# Reading a rubrerythrin minibinder through its side chains

The target is rubrerythrin from Bacillota: MKKYEQAIRYAMQMELDGSNFFKEKAGQVTSETAKALFLNLSEVEMDHYNFLKRHLEKYVKSDTFEIEEMLEDVDPEIFEKRSKKEYVDAALKESDVPDITILRMAYLIERDFKEFYENASKQADEPIIKELFETLAGWEAGHESIFKEEYDRRMKEYMSLPWGG

The starting minibinder is: LPLHERYYLALKKKVKEEFGDKEFIRFLEREYPKIKNNDDFADIMIKAAISLPKEKLGVRRLFRKFFLRFVFDPNR

Structure prediction before any mutation:
């Protein structure tokens, strides 16, 4: 169906745009842990792009497909490893608001992607297309949660530090 | 009016009223004369996904909602 091809092509452009955003941020930071985080996020969004592309190709060719598995998306430990290193450094750099602002932008982007896929799933009539968008909505919901929880944790720590926290 | 024209006019009106984003409105006005039908309009909206200002999250969300409503409109 033409409408499903168009929706998947739009999602692919959206994911590519997200991947490029994170790649650009990786080029703008001097911290090696922040750079690694942004490169990982860029790769995650590119994996979503390629996942959509493969399913689109099968759909256009045969008007059907099976949902492929994509088992690992975002390493949940990436913030834990960064947090341990930055906690020591944060005692010396507690006024660094740009990292918190970047985390806020990241979880809002993931929320926007989740909402797109949720809306697309609700409007899709064909069960396999609905399942495709539900799968992506679930992944973006997980990403939003991870980044939102990290943002909230850093805001809570920041608010507790000024006087011996 | 054809469906794509109704959506185009509605999108421009909403962007102007809620955000006042003259750059995005000018983009739409430049691209819309090139289209002939509903499929062409969907393709322009897909191309526009790259052109949306990243820092203007509200405009991006509005545009995505309009795209999905148009593509899945039962009268299309």
């Amino acid at each position: 169906m033409k409408k499903y091809e168009q929706a998947i092509r739009y999602a692919m452009q959206m994911e590519l745009d997200g991947s490029n955003f994170f790649k650009e941020k990786a080029g703008q930071v001097t911290s090696e842990t922040a750079k690694a985080l942004f490169l990982n996020l860029s790769e995650v969004e590119m994996d979503h792009y390629n996942f959509l592309k493969r399913h689109l190709e099968k759909y256009v060719k045969s008007d059907t497909f099976e949902i492929e598995e994509m088992l690992e998306d975002v390493d949940p430990e990436i913030f834990e490893k960064r947090s341990k290193k930055e906690y020591v450094d944060a005692a010396l750099k507690e006024s660094d608001v740009p990292d918190i602002t970047i985390l806020r932008m990241a979880y809002l982007i993931e929320r926007d992607f989740k909402e797109f896929y949720e809306n697309a799933s609700k409007q899709a009539d064909e069960p396999i297309i609905k399942e495709l968008f539900e799968t992506l909505a679930g992944w973006e919901a997980g990403h939003e949660s991870i980044f939102k929880e990290e943002y909230d944790r850093r805001m809570k720590e920041y608010m507790s530090l000024p006087w011996g926290g | 009016l054809p469906l794509h024209e109704r959506y185009y006019l509605a999108l421009k009106k909403k962007v102007k009223e809620e955000f006042g984003d003259k750059e995005f409105i000018r983009f739409l006005e430049r691209e819309y004369p090139k289209i002939k039908n509903n499929d062409d309009f969907a393709d322009i909206m897909i191309k526009a996904a790259i052109s949306l200002p990243k820092e203007k999250l509200g405009v991006r969300r509005l545009f995505r909602k309009f795209f999905l409503r148009f593509v899945f409109d039962p009268n299309r």

Every structure and outcome here comes from computational prediction and scoring of the interface, not from measurement.

## The binder's loop and the helices beside it

The first mutant, K54S, shortens the binder's Lys54, a loop residue that forms a salt bridge with target Asp17 and rests against target Phe21. Is this a neutral change as far as binding goes?

Prediction: Yes, roughly neutral. Ser54 still touches Phe21 but gives up the salt bridge, suggesting that this charge pair adds little. The starting design remains the incumbent, the best so far and the basis for the next mutant.

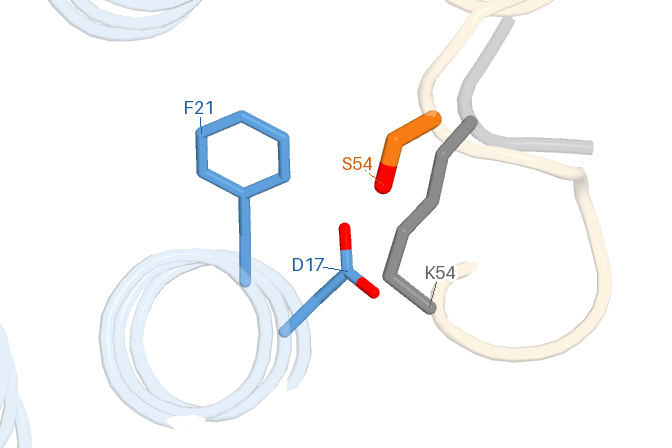
K54S is shown with the old side chain in gray, the new one in orange, and target Asp17 and Phe21 in blue. The close-ups each come from a single predicted structure, whose polar contacts are dashed; the text counts only contacts that most of the models share.

In the same loop, the binder's Leu52 only grazes target Tyr10. Does L52Y compromise recognition of the target?

Prediction: Yes, severely, and the incumbent stays. Tyr52 finds no lasting partner. Despite some new contacts elsewhere, binder Arg61 stops leaning on target Asp112, and binder Arg76 loses its hydrogen bond to target Gln6. The larger ring may disturb how the binder sits.

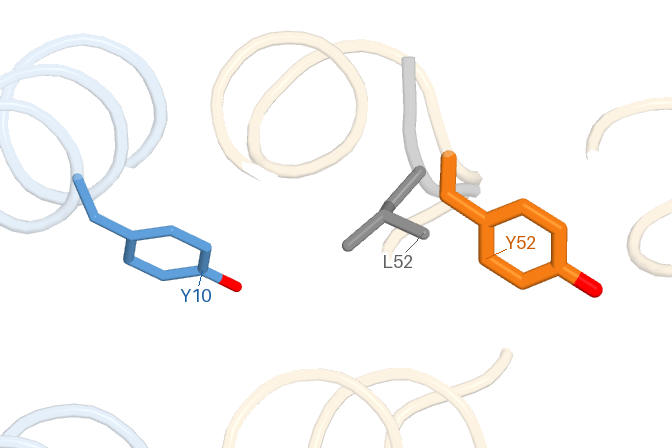
L52Y is shown with target Tyr10.

Val71, on the binder's fourth helix, touches target Lys3. True or false: V71I would boost affinity.

Prediction: False; affinity stays about level, so valine is retained. Ile71 also reaches target Gln6, but binder Phe72 loses touch with target Ala7, and the changes may cancel.

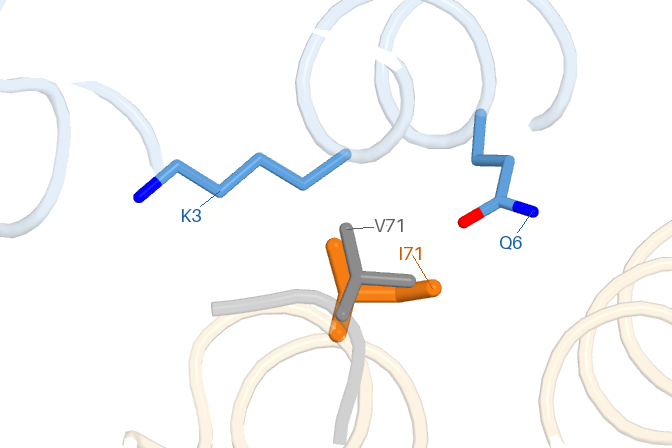
V71I appears beside target Lys3 and Gln6.

K54V puts a small, branched hydrocarbon where the binder's lysine meets target Asp17 and Phe21. Is it affinity-enhancing, affinity-reducing or affinity-neutral?

Prediction: Affinity-neutral, leaving the incumbent in place. Val54 touches target Asp17, Phe21 and Ile109, without a salt bridge. Meanwhile, binder Arg64 loses contact with target Met14 and Phe113, possibly offsetting the new hydrophobic contact.

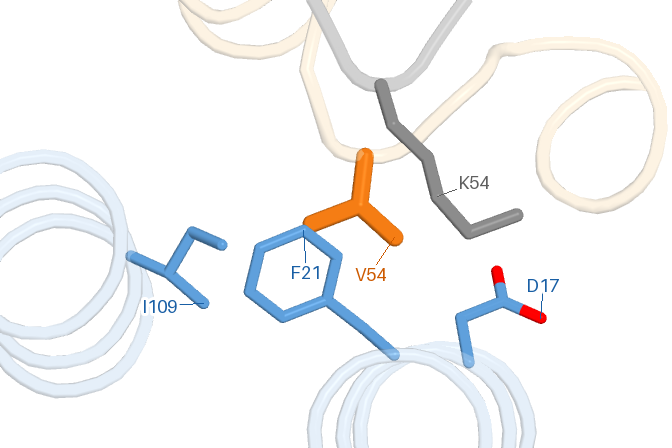
K54V is shown with target Asp17, Phe21 and Ile109.

R61K/R76L replaces two binder arginines. Arg61, on the fourth helix, forms salt bridges with target Asp112 and Glu115, while the terminal Arg76 hydrogen-bonds to target Gln6. Is this mutant a better binder than the incumbent?

Prediction: No, it is a far poorer one and is dropped. It cannot be placed reliably on the target, so no new contacts can be read. Lysine keeps the charge but lacks arginine's broad hydrogen-bonding group, and leucine's side chain cannot hydrogen-bond at all. Either replacement, or both, could be responsible.

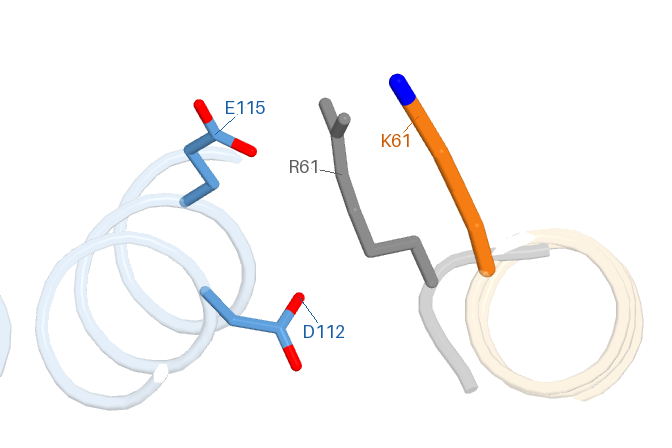
R61K is shown with target Asp112 and Glu115.

The binder's Ala49, on the third helix, sits against target Tyr10, which the loop's Leu52 merely brushes. Would the binder bind better or worse after A49W/L52M?

Prediction: Much worse, so neither replacement is kept. Trp49 touches target Tyr10, Gln13 and Met14 and hydrogen-bonds to Asp17, while Met52 has no stable partner. Further along the helix, binder Asp39 loses its hydrogen bond to target Gln6, and binder Asp43 and Ile46 lose their hold on target Arg9. The bulky tryptophan may lever the helix away, although its effect cannot be separated from the methionine's.

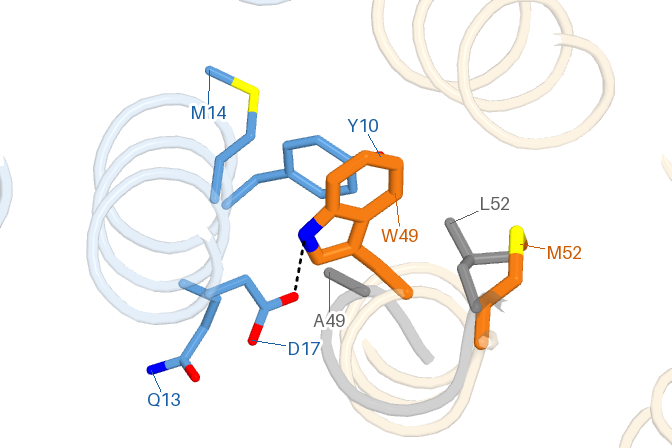
A49W/L52M is shown with target Tyr10, Gln13, Met14 and Asp17.

## Around target Asp17 and Phe21

Ile50, on the binder's third helix, makes only glancing contact with target Gln13 and Asp17. Is removing its side chain with I50G neutral for binding?

Prediction: No, it is beneficial, and I50G joins the incumbent. Gly50 has equally little contact with those residues, so its contacts do not explain the gain. Glycine usually destabilises a helix, but near the loop its small size or flexibility might help the neighbouring backbone settle.

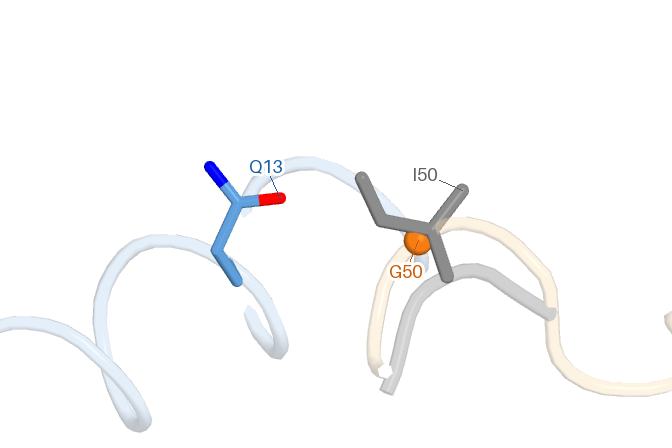
I50G appears beside target Gln13.

In this new incumbent, binder Lys54 only skims target Phe21 and Glu24. Does K54M compromise recognition?

Prediction: No, recognition improves, and K54M is carried forward with I50G. Met54 nestles against target Asp17, Phe21, Ile109 and Phe113. Binder Leu57 also gains target Met105, while binder Arg64 gives up Phe113. Methionine's long, flexible, nonpolar chain plausibly fills a hydrophobic patch that serine and valine are too short to fill and that suits a charged lysine less well. Those shorter residues, however, are assessed without I50G.

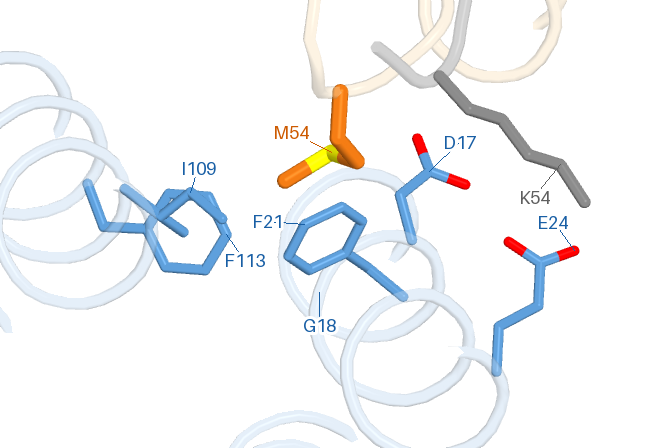
K54M is shown among target Asp17, Gly18, Phe21, Glu24, Ile109 and Phe113.

## Along the binder's fourth helix

The binder's Phe67 lays its ring against target Gln6, Ala7 and Tyr10. True or false: F67M would raise affinity.

Prediction: False; affinity falls sharply, and Phe67 stays. Met67 retains only Tyr10. Binder Glu55 gains target Phe21, but the links from binder Asp39, Ile46 and Phe72 to target Gln6, Arg9 and Lys3, respectively, disappear. A broad, rigid ring seems to brace this region in a way that a flexible chain cannot.

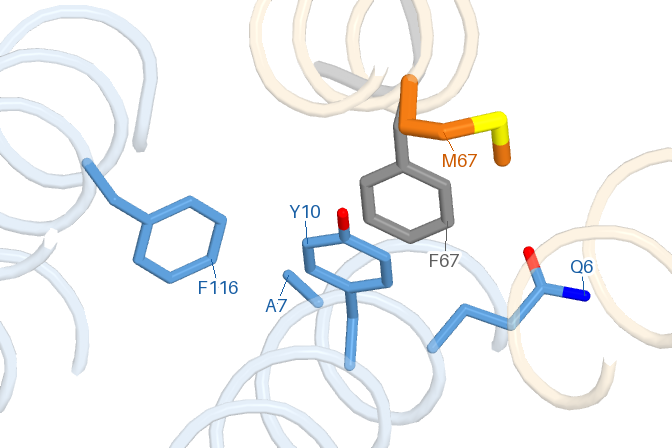
F67M is shown with target Gln6, Ala7, Tyr10 and Phe116.

On the same helix, binder Leu57 touches target Met105 and Leu108, and binder Phe63 touches target Tyr10. How would you categorise L57F/F63Q: affinity-enhancing, affinity-reducing or affinity-neutral?

Prediction: Affinity-neutral, so the incumbent holds. Phe57 adds target Ile109, and Gln63 keeps touching Tyr10 while hydrogen-bonding to it. Elsewhere the changes run both ways, with losses including the salt bridge from binder Glu55 to target Lys25 and the hydrogen bond from binder Arg76 to target Gln6. The pair appears to trade one set of interactions for another.

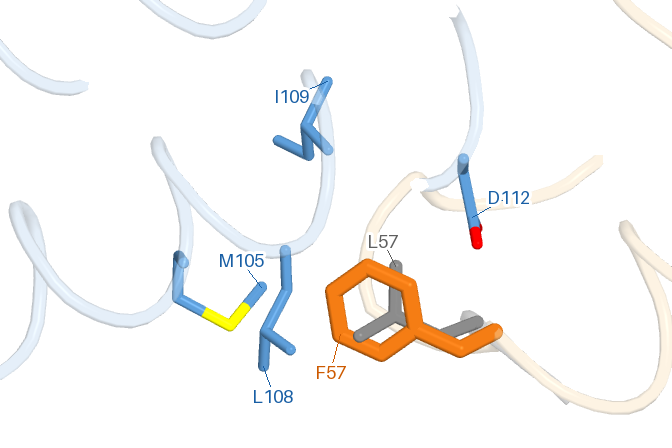
L57F is shown with target Met105, Leu108, Ile109 and Asp112.

The binder's Arg69, also on this helix, has no consistent contact with the target. Is the R69N version a better binder than the incumbent?

Prediction: No, they are on par, and arginine remains. Asn69 forms a hydrogen bond to target Gln123, which may do little more than replace bonds that both groups would otherwise make with water.

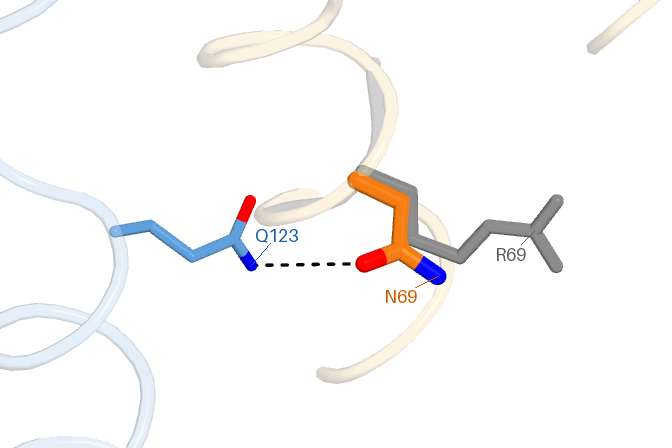
R69N appears beside target Gln123.

F67H puts a smaller, more polar ring where the binder's phenylalanine meets target Gln6, Ala7 and Tyr10. Would binding be better or worse?

Prediction: Worse, and the mutant is set aside. His67 keeps Gln6 and Tyr10 but loses Ala7. Binder Arg64 gains a backbone hydrogen bond to Tyr10, while binder Phe63 loses contact with that residue. Both histidine and methionine miss Ala7, suggesting that phenylalanine's size and nonpolar face matter. Keeping a flat ring may be why histidine costs less.

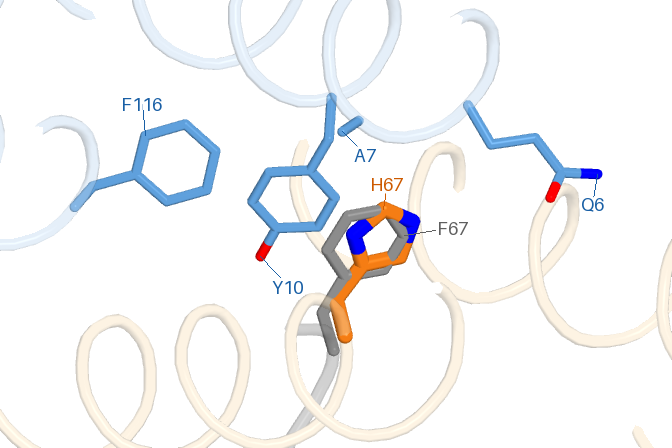
F67H is shown with target Gln6, Ala7, Tyr10 and Phe116.

M54W/L68Y enlarges two binder residues. Met54, in the loop, contacts target Asp17, Phe21, Ile109 and Phe113, while Leu68, on the fourth helix, meets target Phe116, Asn119 and Ala120. Is the pair neutral for binding?

Prediction: No, it is strongly detrimental and is not kept. Trp54 retains methionine's partners and adds target Gly18. Tyr68 hydrogen-bonds to Asn119 but loses Ala120. Binder Glu55 also loses its salt bridge to target Lys25, and binder Phe67 parts from target Gln6. One or both rings may be too bulky for the surrounding surfaces to fit together.

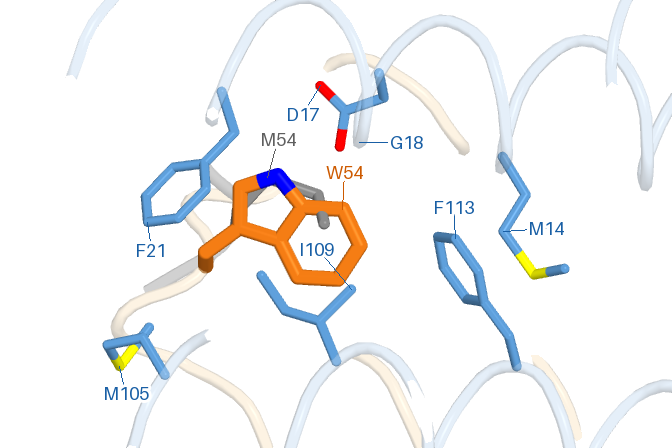
M54W is shown among target Met14, Asp17, Gly18, Phe21, Met105, Ile109 and Phe113.

## Around target Tyr10 and Phe116

Binder Gly50 hardly reaches target Gln13 and Asp17. Binder Arg64, on the fourth helix, lies against target Asp112 and Phe116 and forms a salt bridge with the former. Does G50L/R64Y compromise recognition?

Prediction: No, recognition is essentially unaffected, and the incumbent stands. Leu50 touches Gln13, while Tyr64 rests against target Tyr10 and Phe116. The lost salt bridge looks dispensable, although a gain at one position could hide a loss at the other.

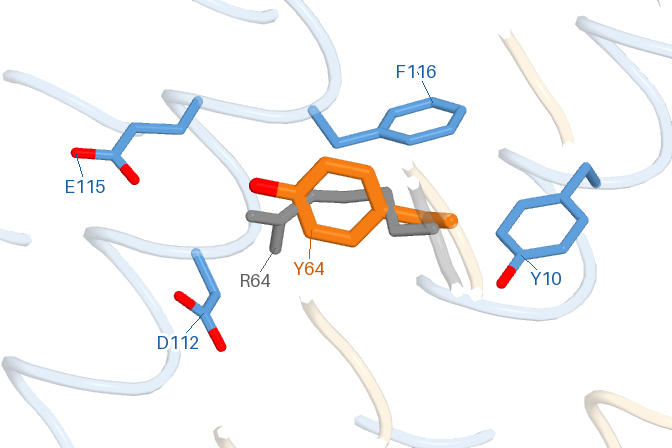
R64Y is shown with target Tyr10, Asp112, Glu115 and Phe116.

F63L/R64A shrinks neighbouring binder residues: Phe63, which touches target Tyr10, and Arg64, which engages target Asp112 and Phe116. True or false: this mutant would boost affinity.

Prediction: True, affinity goes up, and both replacements join the incumbent. Leu63 still touches Tyr10. Ala64 gives up arginine's partners and instead sits against Tyr10, hydrogen-bonding to it through the backbone. Binder Arg60 gains closer contact with target Asp17, while binder Val71 loses target Lys3. Smaller side chains may let the helix fit more snugly around Tyr10, but neither replacement can be credited alone.

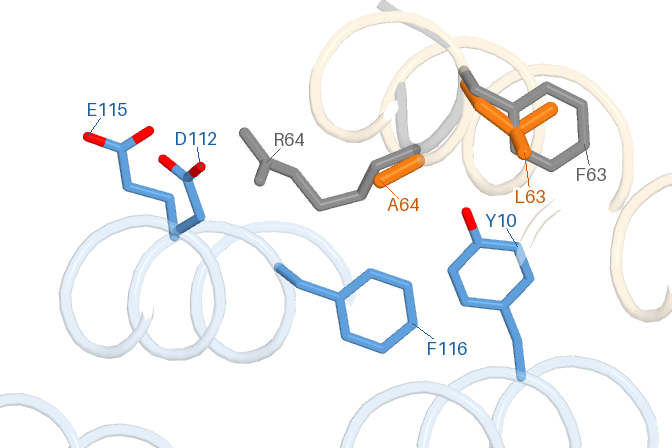
F63L/R64A is shown with target Tyr10, Asp112, Glu115 and Phe116.

L68R introduces a charge where the binder's leucine meets target Phe116, Asn119 and Ala120. Does it enhance affinity, reduce it or leave it unchanged?

Prediction: Affinity is about unchanged, so Leu68 stays. Arg68 touches the same residues, probably because the hydrocarbon stretch of its flexible side chain can stand in for leucine.

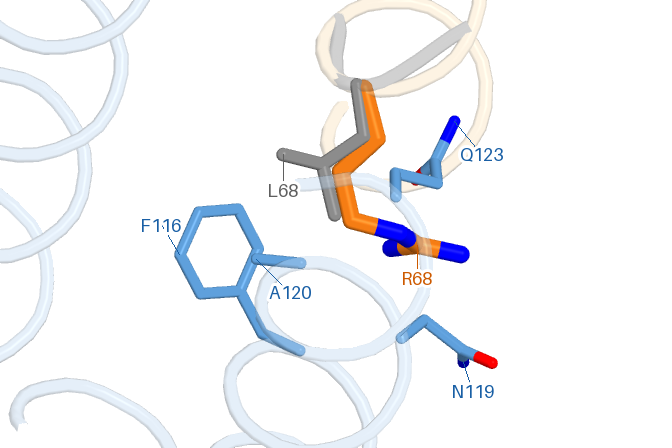
L68R is shown with target Phe116, Asn119, Ala120 and Gln123.

## The interface as a whole

The best design overall carries I50G/K54M/F63L/R64A. It is predicted to bind far better than the starting design, and its interface is modelled with confidence.

Its sequence is: LPLHERYYLALKKKVKEEFGDKEFIRFLEREYPKIKNNDDFADIMIKAAGSLPMEKLGVRRLLAKFFLRFVFDPNR

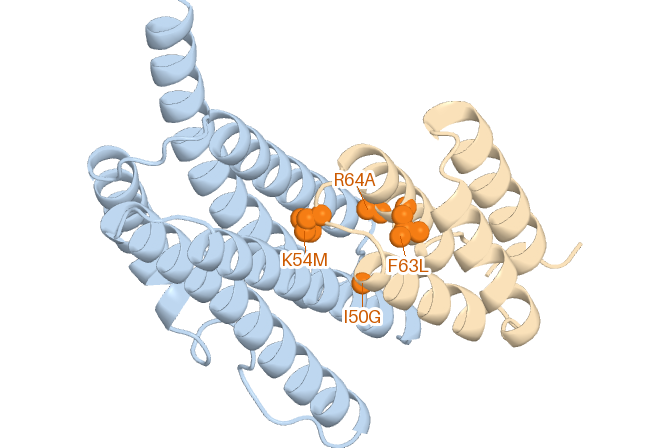
The final complex shows the target in pale blue and the binder in pale orange, with side chains that differ from the start as orange spheres.

The predictions favor a close, largely nonpolar fit around target Tyr10, supplied by binder Ile46, Ala49, Leu63, Ala64 and Phe67. Phenylalanine outperforms both methionine and histidine at 67, while leucine and alanine work well together at 63 and 64. At the patch formed by target Phe21, Ile109 and Phe113, they favor a long, flexible hydrophobe, methionine, at binder position 54, with glycine nearby at 50. Binder Leu57 and Phe72 extend the nonpolar contact, and position 68 accepts leucine or arginine against target Phe116.

Around these patches, the favored design keeps salt bridges from binder Asp43, Arg60 and Arg61 to target Arg9, Asp17 and Asp112, respectively, along with hydrogen bonds from binder Asp39 and Arg76 to target Gln6.

The predictions argue against R61K/R76L and against the added bulk of L52Y, A49W/L52M and M54W/L68Y. An extra contact or hydrogen bond is often not enough to improve predicted binding, so look for side chains that fill their own site while leaving the rest of the interface seated.